The target is a bacterial ferritin/DPS domain-containing protein.

Target sequence: MESKLNAYLSDLVVFYHKLQSFHWYIAGHTLLETHGKLEEYYNMINAQIDDVAEVMLMNGYHPVATLEEFKNNSSIKEAKGEFNTDVKAVYTELCNDFHYLLDAVVSIKEAADEVSSYQISSSMDEYISAYKKVIWMIEQTMM

Starting binder sequence: GRLEEARREAQELLDLLEENEREFDEEAREYAELAARGASEAEAYRFRRNERFFLRVRAWFLRRAPEILAEAQ

The predicted pose of the binder on its target:
């Protein structure tokens, strides 16, 4: 349980900064709309970072807390810091990352249910709903 | 060839810049209407942030398009 939660927490921290980097460097179609959407996404992810770390502590788990640990525990691929005019490619990469996060939270929910950790399981339901909504919206945007 | 492809790529960047200029002009026009009626501090801050971001992106487009042409020579 603890290692799954720390892998997820670390993924959230890395993804938060990835979204900030895209937010700084986007330069393509629908510039201001995309800039605003990326900010909405990293604000959502930032709130989840705080929620997960606090829920871990409430349940006697120990969240990792250093940038080195976050980077080493995460499977999310960082983005290069350069201007990017290919908005569709950015949304495609984010959609893949949100699918990865969705799979991670489903796995955590299943593990939490097996040990009757209802607070953790309930938290994962909220994240599942959020990621499904974002994935659906990104897919509509790319149509 | 290479130069013709570079001219097309540079023109595509300038077309994107023109699109972004139209998008920002609309944002600026909408903000001017809000300001005339007393825009909130949040609305003013959001507009100034969008303006600074747009100006940085515009500067990049104007620099990058000629670079593409120079690289093809």
């Amino acid at each position: 349980m603890e290692s799954k939660l720390n892998a997820y927490l670390s993924d959230l921290v890395v993804f938060y900064h990835k979204l900030q980097s895209f937010h700084w460097y986007i330069a393509g179609h629908t510039l201001l709309e995309t800039h605003g959407k990326l900010e909405e996404y990293y604000n959502m992810i930032n709130a989840q970072i705080d929620d997960v770390a606090e829920v871990m502590l409430m349940n006697g788990y120990h969240p990792v807390a250093t940038l080195e640990e976050f980077k080493n525990n995460s499977s999310i691929k960082e983005a290069k810091g350069e201007f990017n005019t290919d908005v569709k490619a950015v949304y495609t990469e984010l959609c893949n990352d949100f699918h990865y996060l969705l799979d991670a939270v489903v796995s955590i929910k299943e593990a939490a249910d097996e040990v009757s950790s209802y607070q953790i399981s309930s938290s994962m339901d909220e994240y599942i709903s959020a990621y499904k909504k974002v994935i659906w919206m990104i897919e509509q945007t790319m149509m | 060839g290479r130069l013709e492809e570079a001219r097309r790529e540079a023109q595509e960047l300038l077309d994107l810049l023109e699109e972004n200029e139209r998008e920002f002009d609309e944002e600026a026009r909408e903000y001017a209407e809000l300001a005339a009626r007393g825009a909130s501090e949040a609305e003013a801050y959001r507009f100034r942030r969008n303006e600074r971001f747009f100006l940085r992106v515009r500067a990049w487009f104007l620099r990058r398009a000629p670079e593409i042409l120079a690289e093809a020579q």

All structures and effects on binding here are computed predictions, presumably reasonable but not measured.

## Positions 23 and 54

Is a binder carrying Glu23→Ile and Phe54→Asn expected to keep, gain or lose binding? It is expected to lose a great deal. In the starting binder, first-helix Glu23 hydrogen-bonds to the backbone of target Leu31, Leu32 and Glu33, while second-helix Phe54 only grazes target Leu31. The variant cannot be placed reliably on the target, and neither mutation can be blamed alone.

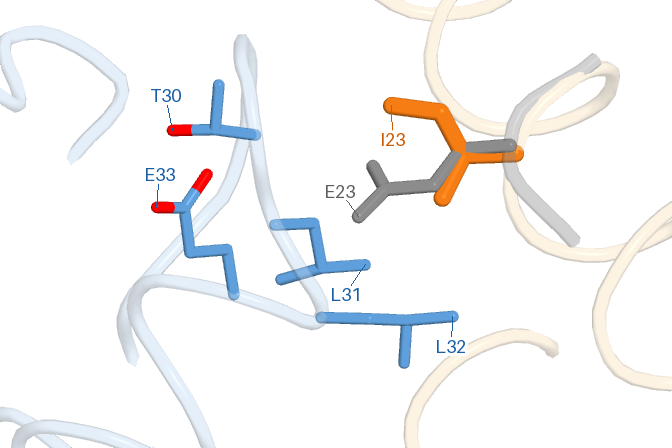
Glu23→Ile, with the old side chain gray, the new one orange, and target Thr30, Leu31, Leu32 and Glu33 blue. The close-ups each come from a single predicted structure, whose polar contacts are dashed; the description keeps to bonds found in a majority of the models.

## Position 23

In which direction does Glu23→Leu push predicted binding? Upward, and this variant becomes the parent sequence, the basis for further mutations. Leucine rests against target Thr30 but gives up glutamate's backbone hydrogen bonds. Elsewhere, binder Asn20 gains a bond to the backbone of target Leu31, and binder Phe53 and Phe61 reach target Trp24 and Leu31, respectively. These gains may compensate, though other contacts are lost.

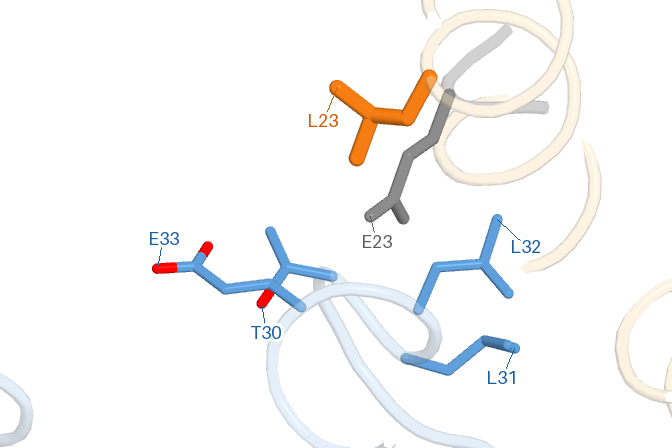
Glu23→Leu beside target Thr30 through Glu33.

## Positions 53 and 61

For predicted binding, is Phe53→His with Phe61→Lys an upgrade or a downgrade? An upgrade, and both mutations join the parent sequence. On the binder's second helix, His53 keeps most of the old ring's packing and hydrogen-bonds to the backbone of target Ile26. Lys61 bonds to the backbone of target Ala27, and binder Tyr45 now engages target Glu39. Polar partners plausibly suit this loop's exposed backbone, but the credit cannot be divided.

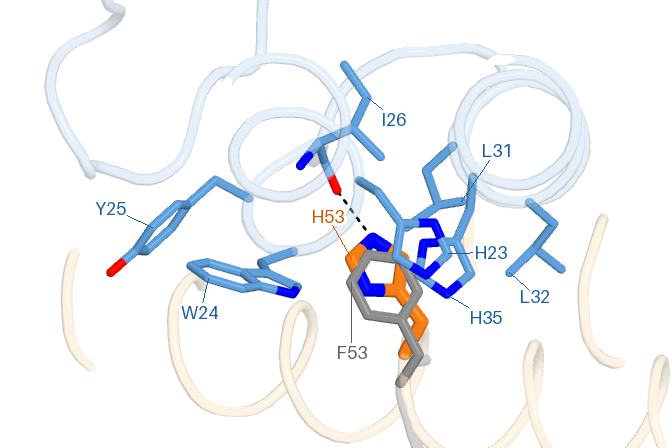
Phe53→His among target Trp24, Ile26, Leu31 and His35.

## Positions 16 and 20

Should Leu16→Gln with Asn20→Trp keep, gain or lose binding? A large loss is predicted. On the binder's first helix, Gln16 gives up most of leucine's contact with target His29 and Thr85. Trp20 lies against target Gly28, His29 and Leu32 but lacks asparagine's hydrogen bond to the Gly28 backbone. Either change could be responsible.

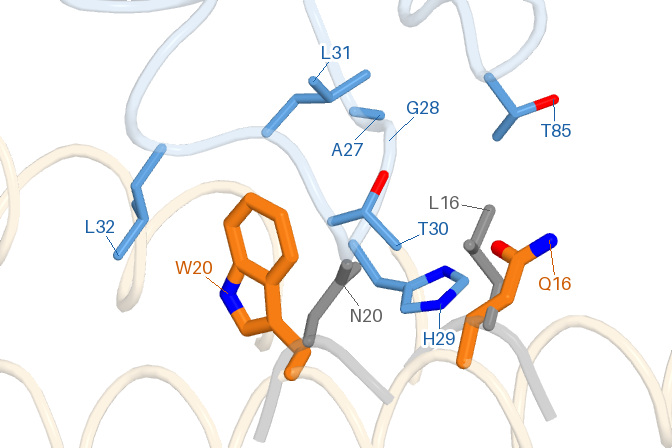
Leu16→Gln and Asn20→Trp near target Gly28, His29, Leu32 and Thr85.

## Position 24

Which way does Phe24→Ile move modelled binding? Downward. The first-helix phenylalanine leans on target Leu32, whereas isoleucine finds no lasting contact. Binder Glu19 and Asn20 also lose their hydrogen bonds to target His29 and Gly28, suggesting that the ring helps seat this helix.

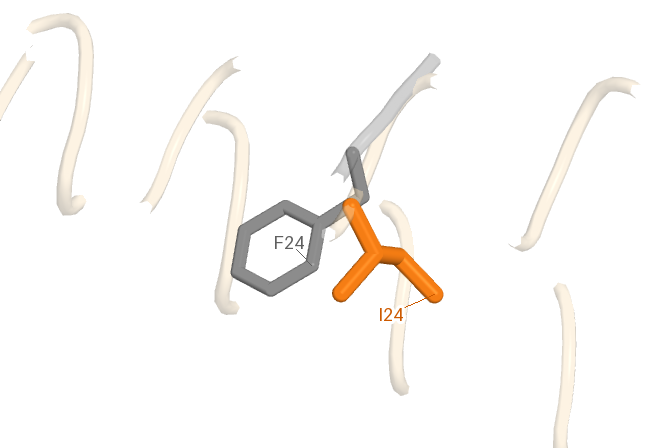
Phe24→Ile, with the old binder overlaid on the new pose and no target residue close enough to draw.

## Position 56

Is Arg56→His a predicted upgrade or downgrade for binding? Neither; it is a sideways move, and the parent sequence stays. This second-helix arginine only brushes target His35 and Phe83, and histidine makes no steady contact, so little seems to be at stake.

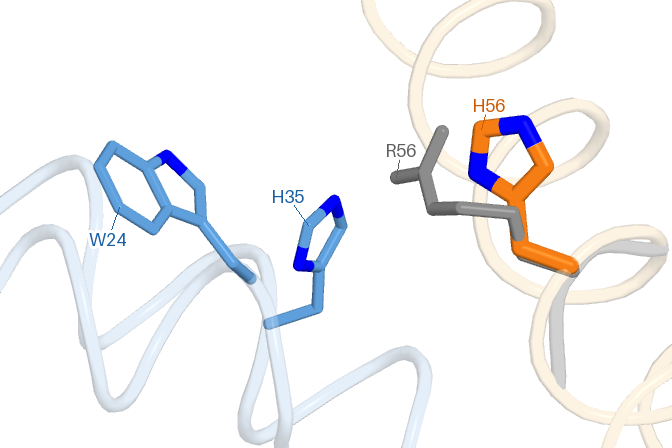
Arg56→His near target Trp24 and His35.

## Position 50

Is the Asn50→Tyr variant expected to keep, gain or lose binding? It is expected to lose binding. From the second helix, asparagine touches target Leu32, and tyrosine reaches Leu31 as well. However, binder Phe24 loses target Leu32, and binder Glu19 loses target His29. Despite some new contacts, the larger ring may displace the first helix.

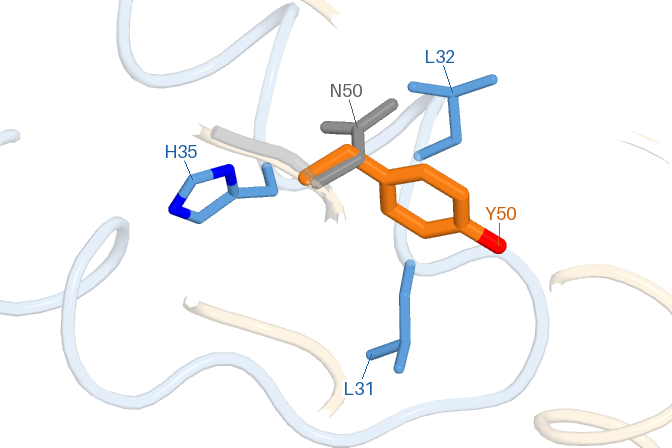
Asn50→Tyr beside target Leu31, Leu32 and His35.

## Position 50 again

In which direction does Asn50→Trp push predicted binding? Sharply downward. No dependable pose emerges, so tryptophan's contacts are unknown. Together with tyrosine, it suggests that there is little room for a bulky ring here beside target Leu32.

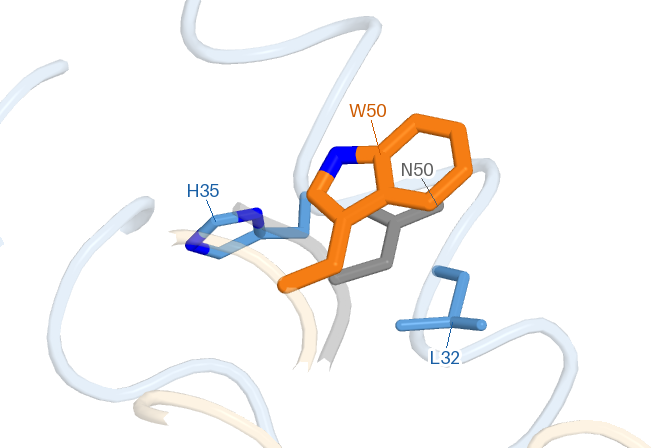
Asn50→Trp beside target Leu32 and His35.

## Position 13

For computed binding, is Leu13→Arg an upgrade or a downgrade? A severe downgrade, with no trustworthy placement on the target. This first-helix leucine scarcely reaches target Thr85, so its contacts do not explain the result. A charged replacement might disturb the binder's own packing.

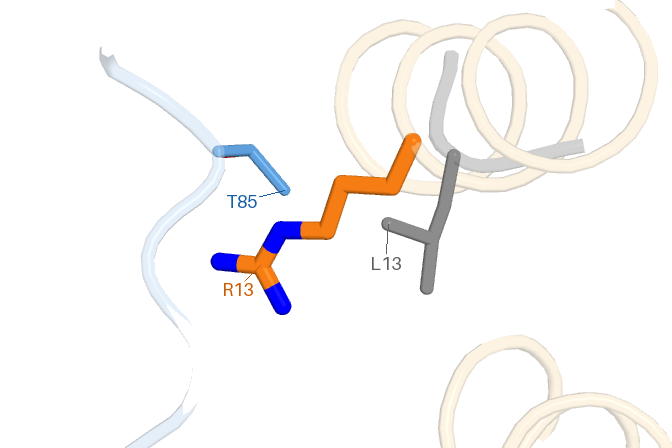
Leu13→Arg near target Thr85, with the variant overlaid on the parent's pose.

## Position 20

Would Asn20→Ile keep, gain or lose binding? It is predicted to lose heavily. Isoleucine still touches target Leu31, but its side chain cannot hydrogen-bond to the Gly28 backbone. Binder Lys61 also stops packing against target Ala27. The Trp20 variant lacks the same bond, which suggests that a small polar residue suits this position.

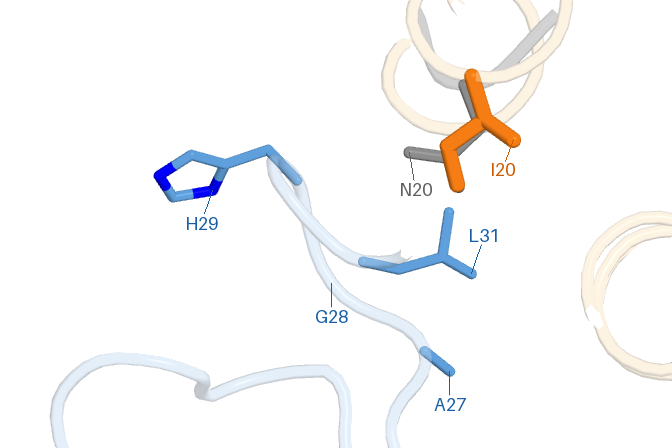
Asn20→Ile beside target Ala27, Gly28, His29 and Leu31.

## Positions 49 and 60

Where do Arg49→Lys and Trp60→Arg together send modelled binding? Far downward. In the parent's second helix, Arg49 forms a salt bridge with target Glu39, while Trp60 covers target Ala27, Phe83 and Thr85. The variant's pose is uncertain. Losing the broad aromatic surface is a plausible cause, but this variant cannot separate the two mutations.

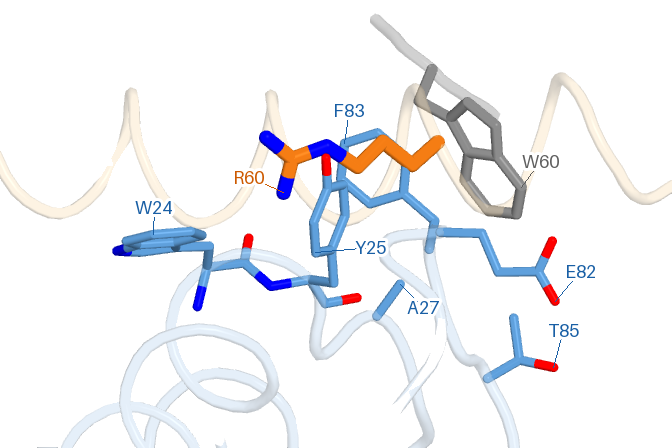
Trp60→Arg near target Ala27, Phe83 and Thr85, with the variant overlaid on the parent's pose.

## Position 23 again

Is Leu23→Glu an upgrade or a downgrade for predicted binding? A large upgrade, and it enters the parent sequence. Leu23 by now only skims target His29. Glutamate nestles against target Thr30, Leu31 and Leu32 and hydrogen-bonds to the backbone of Leu31, Leu32 and Glu33, while binder Glu27 regains Leu32.

A carboxylate is well suited to the free backbone NH groups at the start of this target helix. Since the opposite swap is favored before binder His53 and Lys61 arrive, the preference apparently depends on the rest of the binder.

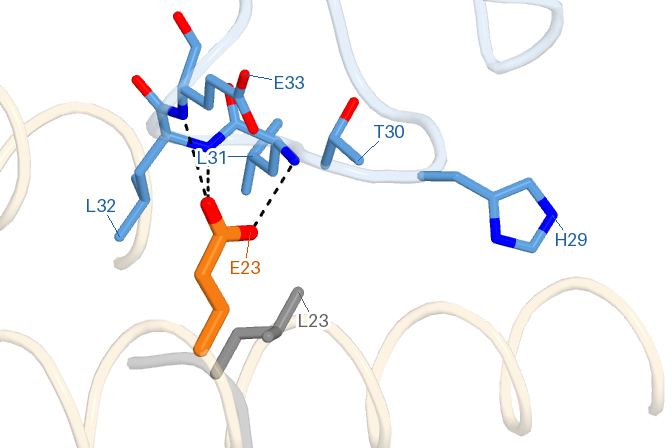
Leu23→Glu beside target His29 through Glu33.

## Position 45

Is Tyr45→Phe expected to keep, gain or lose binding? A loss is expected. This second-helix tyrosine touches target Glu39 and hydrogen-bonds to it. Phenylalanine lacks only the hydroxyl yet holds no steady contact, so that group probably anchors the ring.

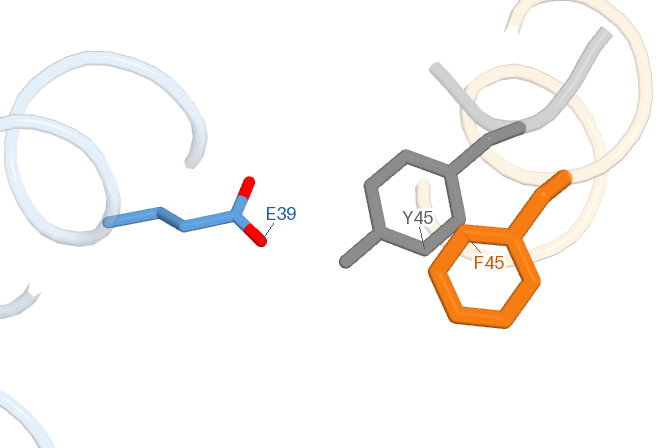
Tyr45→Phe near target Glu39.

## Position 45 again

Which way does Tyr45→Arg push computed binding? Downward. Although arginine could in principle pair with target Glu39, it settles on no target residue, and binder Arg49 loses contact with target His35. Opposite charge alone seems unable to replace tyrosine's fit.

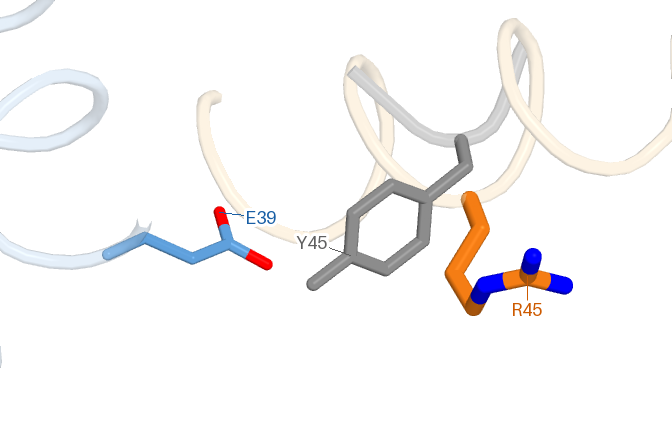
Tyr45→Arg near target Glu39.

## Position 53

For modelled binding, is His53→Arg an upgrade or a downgrade? A large downgrade. Arginine touches and hydrogen-bonds to target His35 but gives up histidine's bond to the target Ile26 backbone and its packing against Ile26 and Leu31. Binder Tyr45 also lets go of target Glu39. A compact ring probably fits this spot better than a long, charged chain.

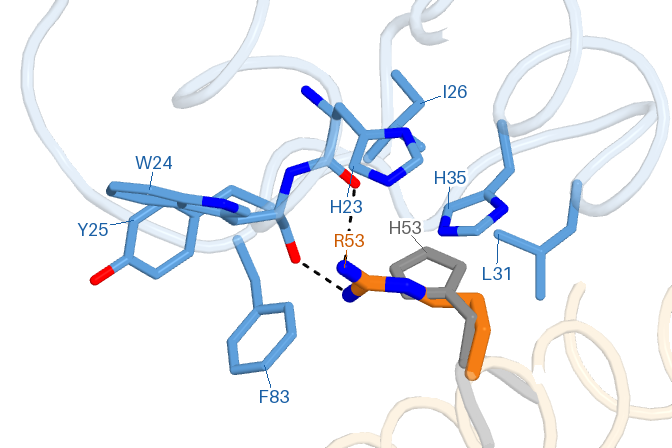
His53→Arg among target Trp24, Ile26, Leu31 and His35.

## Positions 45 and 49

Is Tyr45→Arg with Arg49→Lys expected to keep, gain or lose binding? A loss is predicted. Lys49 preserves the salt bridge to target Glu39 but not the packing against target His35, and Arg45 again finds no steady partner. Tyr45→Arg is unfavorable by itself, so any added cost from lysine is unclear.

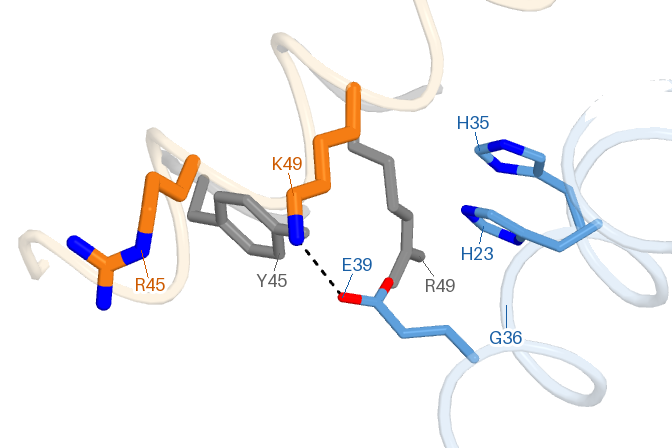
Tyr45→Arg and Arg49→Lys near target His23, His35, Gly36 and Glu39.

## Position 27

In which direction does Glu27→Tyr push predicted binding? Downward. Both side chains reach target Leu32 from the first helix, but in the variant binder Tyr45 loses target Glu39 and binder Arg49 loses target His35. The bulkier ring may shift how the second helix sits.

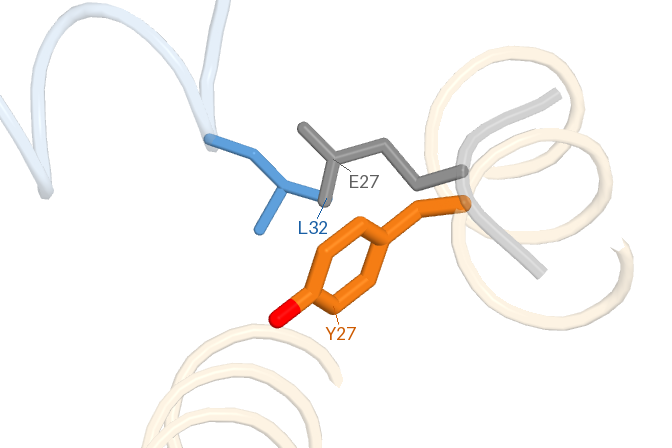
Glu27→Tyr beside target Leu32.

## Positions 19 and 54

For computed binding, is Glu19→Arg with Phe54→Tyr an upgrade or a downgrade? A downgrade. On the first helix, Arg19 still lies against target His29 but lacks glutamate's hydrogen bond to it. Tyr54, like phenylalanine, only brushes target Leu31 and Leu32. The missing bond is a plausible cause, though neither mutation is isolated.

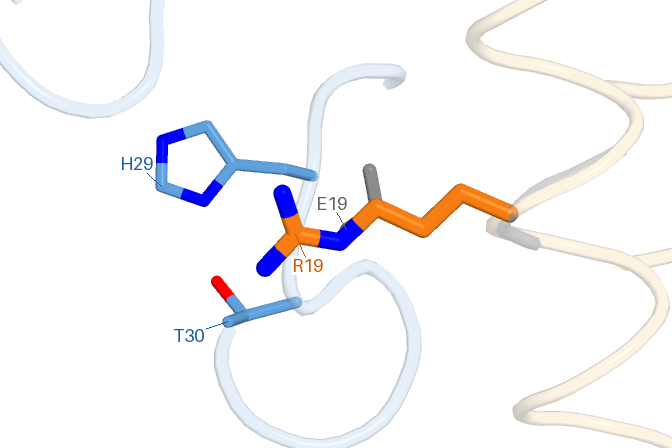
Glu19→Arg beside target His29 and Thr30.

## Position 61

Is Lys61→Ile expected to keep, gain or lose binding? A large loss is expected, and no reliable pose emerges. Lysine rests on target Ala27 and hydrogen-bonds to its backbone. Isoleucine's side chain cannot form that bond, and its short, branched shape may fit the loop poorly.

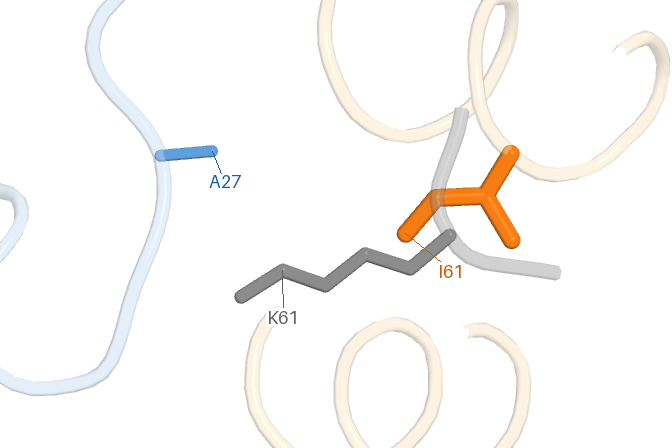
Lys61→Ile beside target Ala27.

## What the target wants

Best binder sequence overall: GRLEEARREAQELLDLLEENEREFDEEAREYAELAARGASEAEAYRFRRNERHFLRVRAWKLRRAPEILAEAQ

This design carries Phe53→His and Phe61→Lys, with the original Glu23 back in place. Its modelled interface is confident, and it is predicted to bind far better than the starting binder.

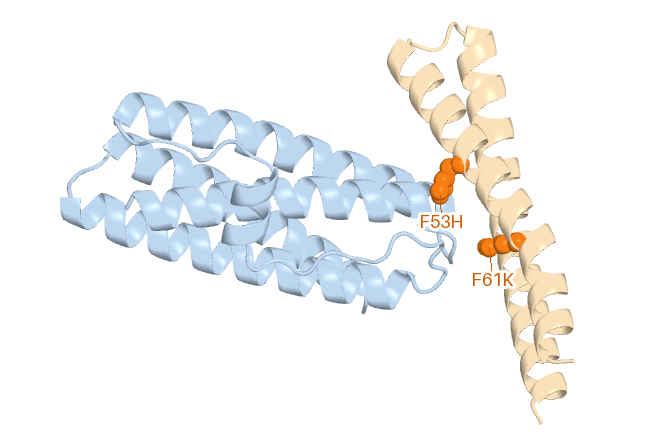
The final complex, with the target pale blue, the binder pale orange, and the changed side chains His53 and Lys61 as orange spheres.

The predictions favor a binder that hydrogen-bonds to the target backbone from Ile26 to Glu33. On the binder, that means a compact polar ring at His53, a long donor at Lys61, a small amide at Asn20 and, alongside these, a carboxylate at Glu23. They also favor binder Glu19 facing target His29, and binder Tyr45 and Arg49 offering a hydroxyl and a positive charge to target Glu39. Nonpolar packing comes from binder Leu16, Phe24, Val57 and Trp60, while position 56 seems more tolerant.

The predictions disfavor bulky rings at binder positions 27 and 50, arginine at 13, 45 or 53, isoleucine at 20, 24 or 61, and removal of the Tyr45 hydroxyl.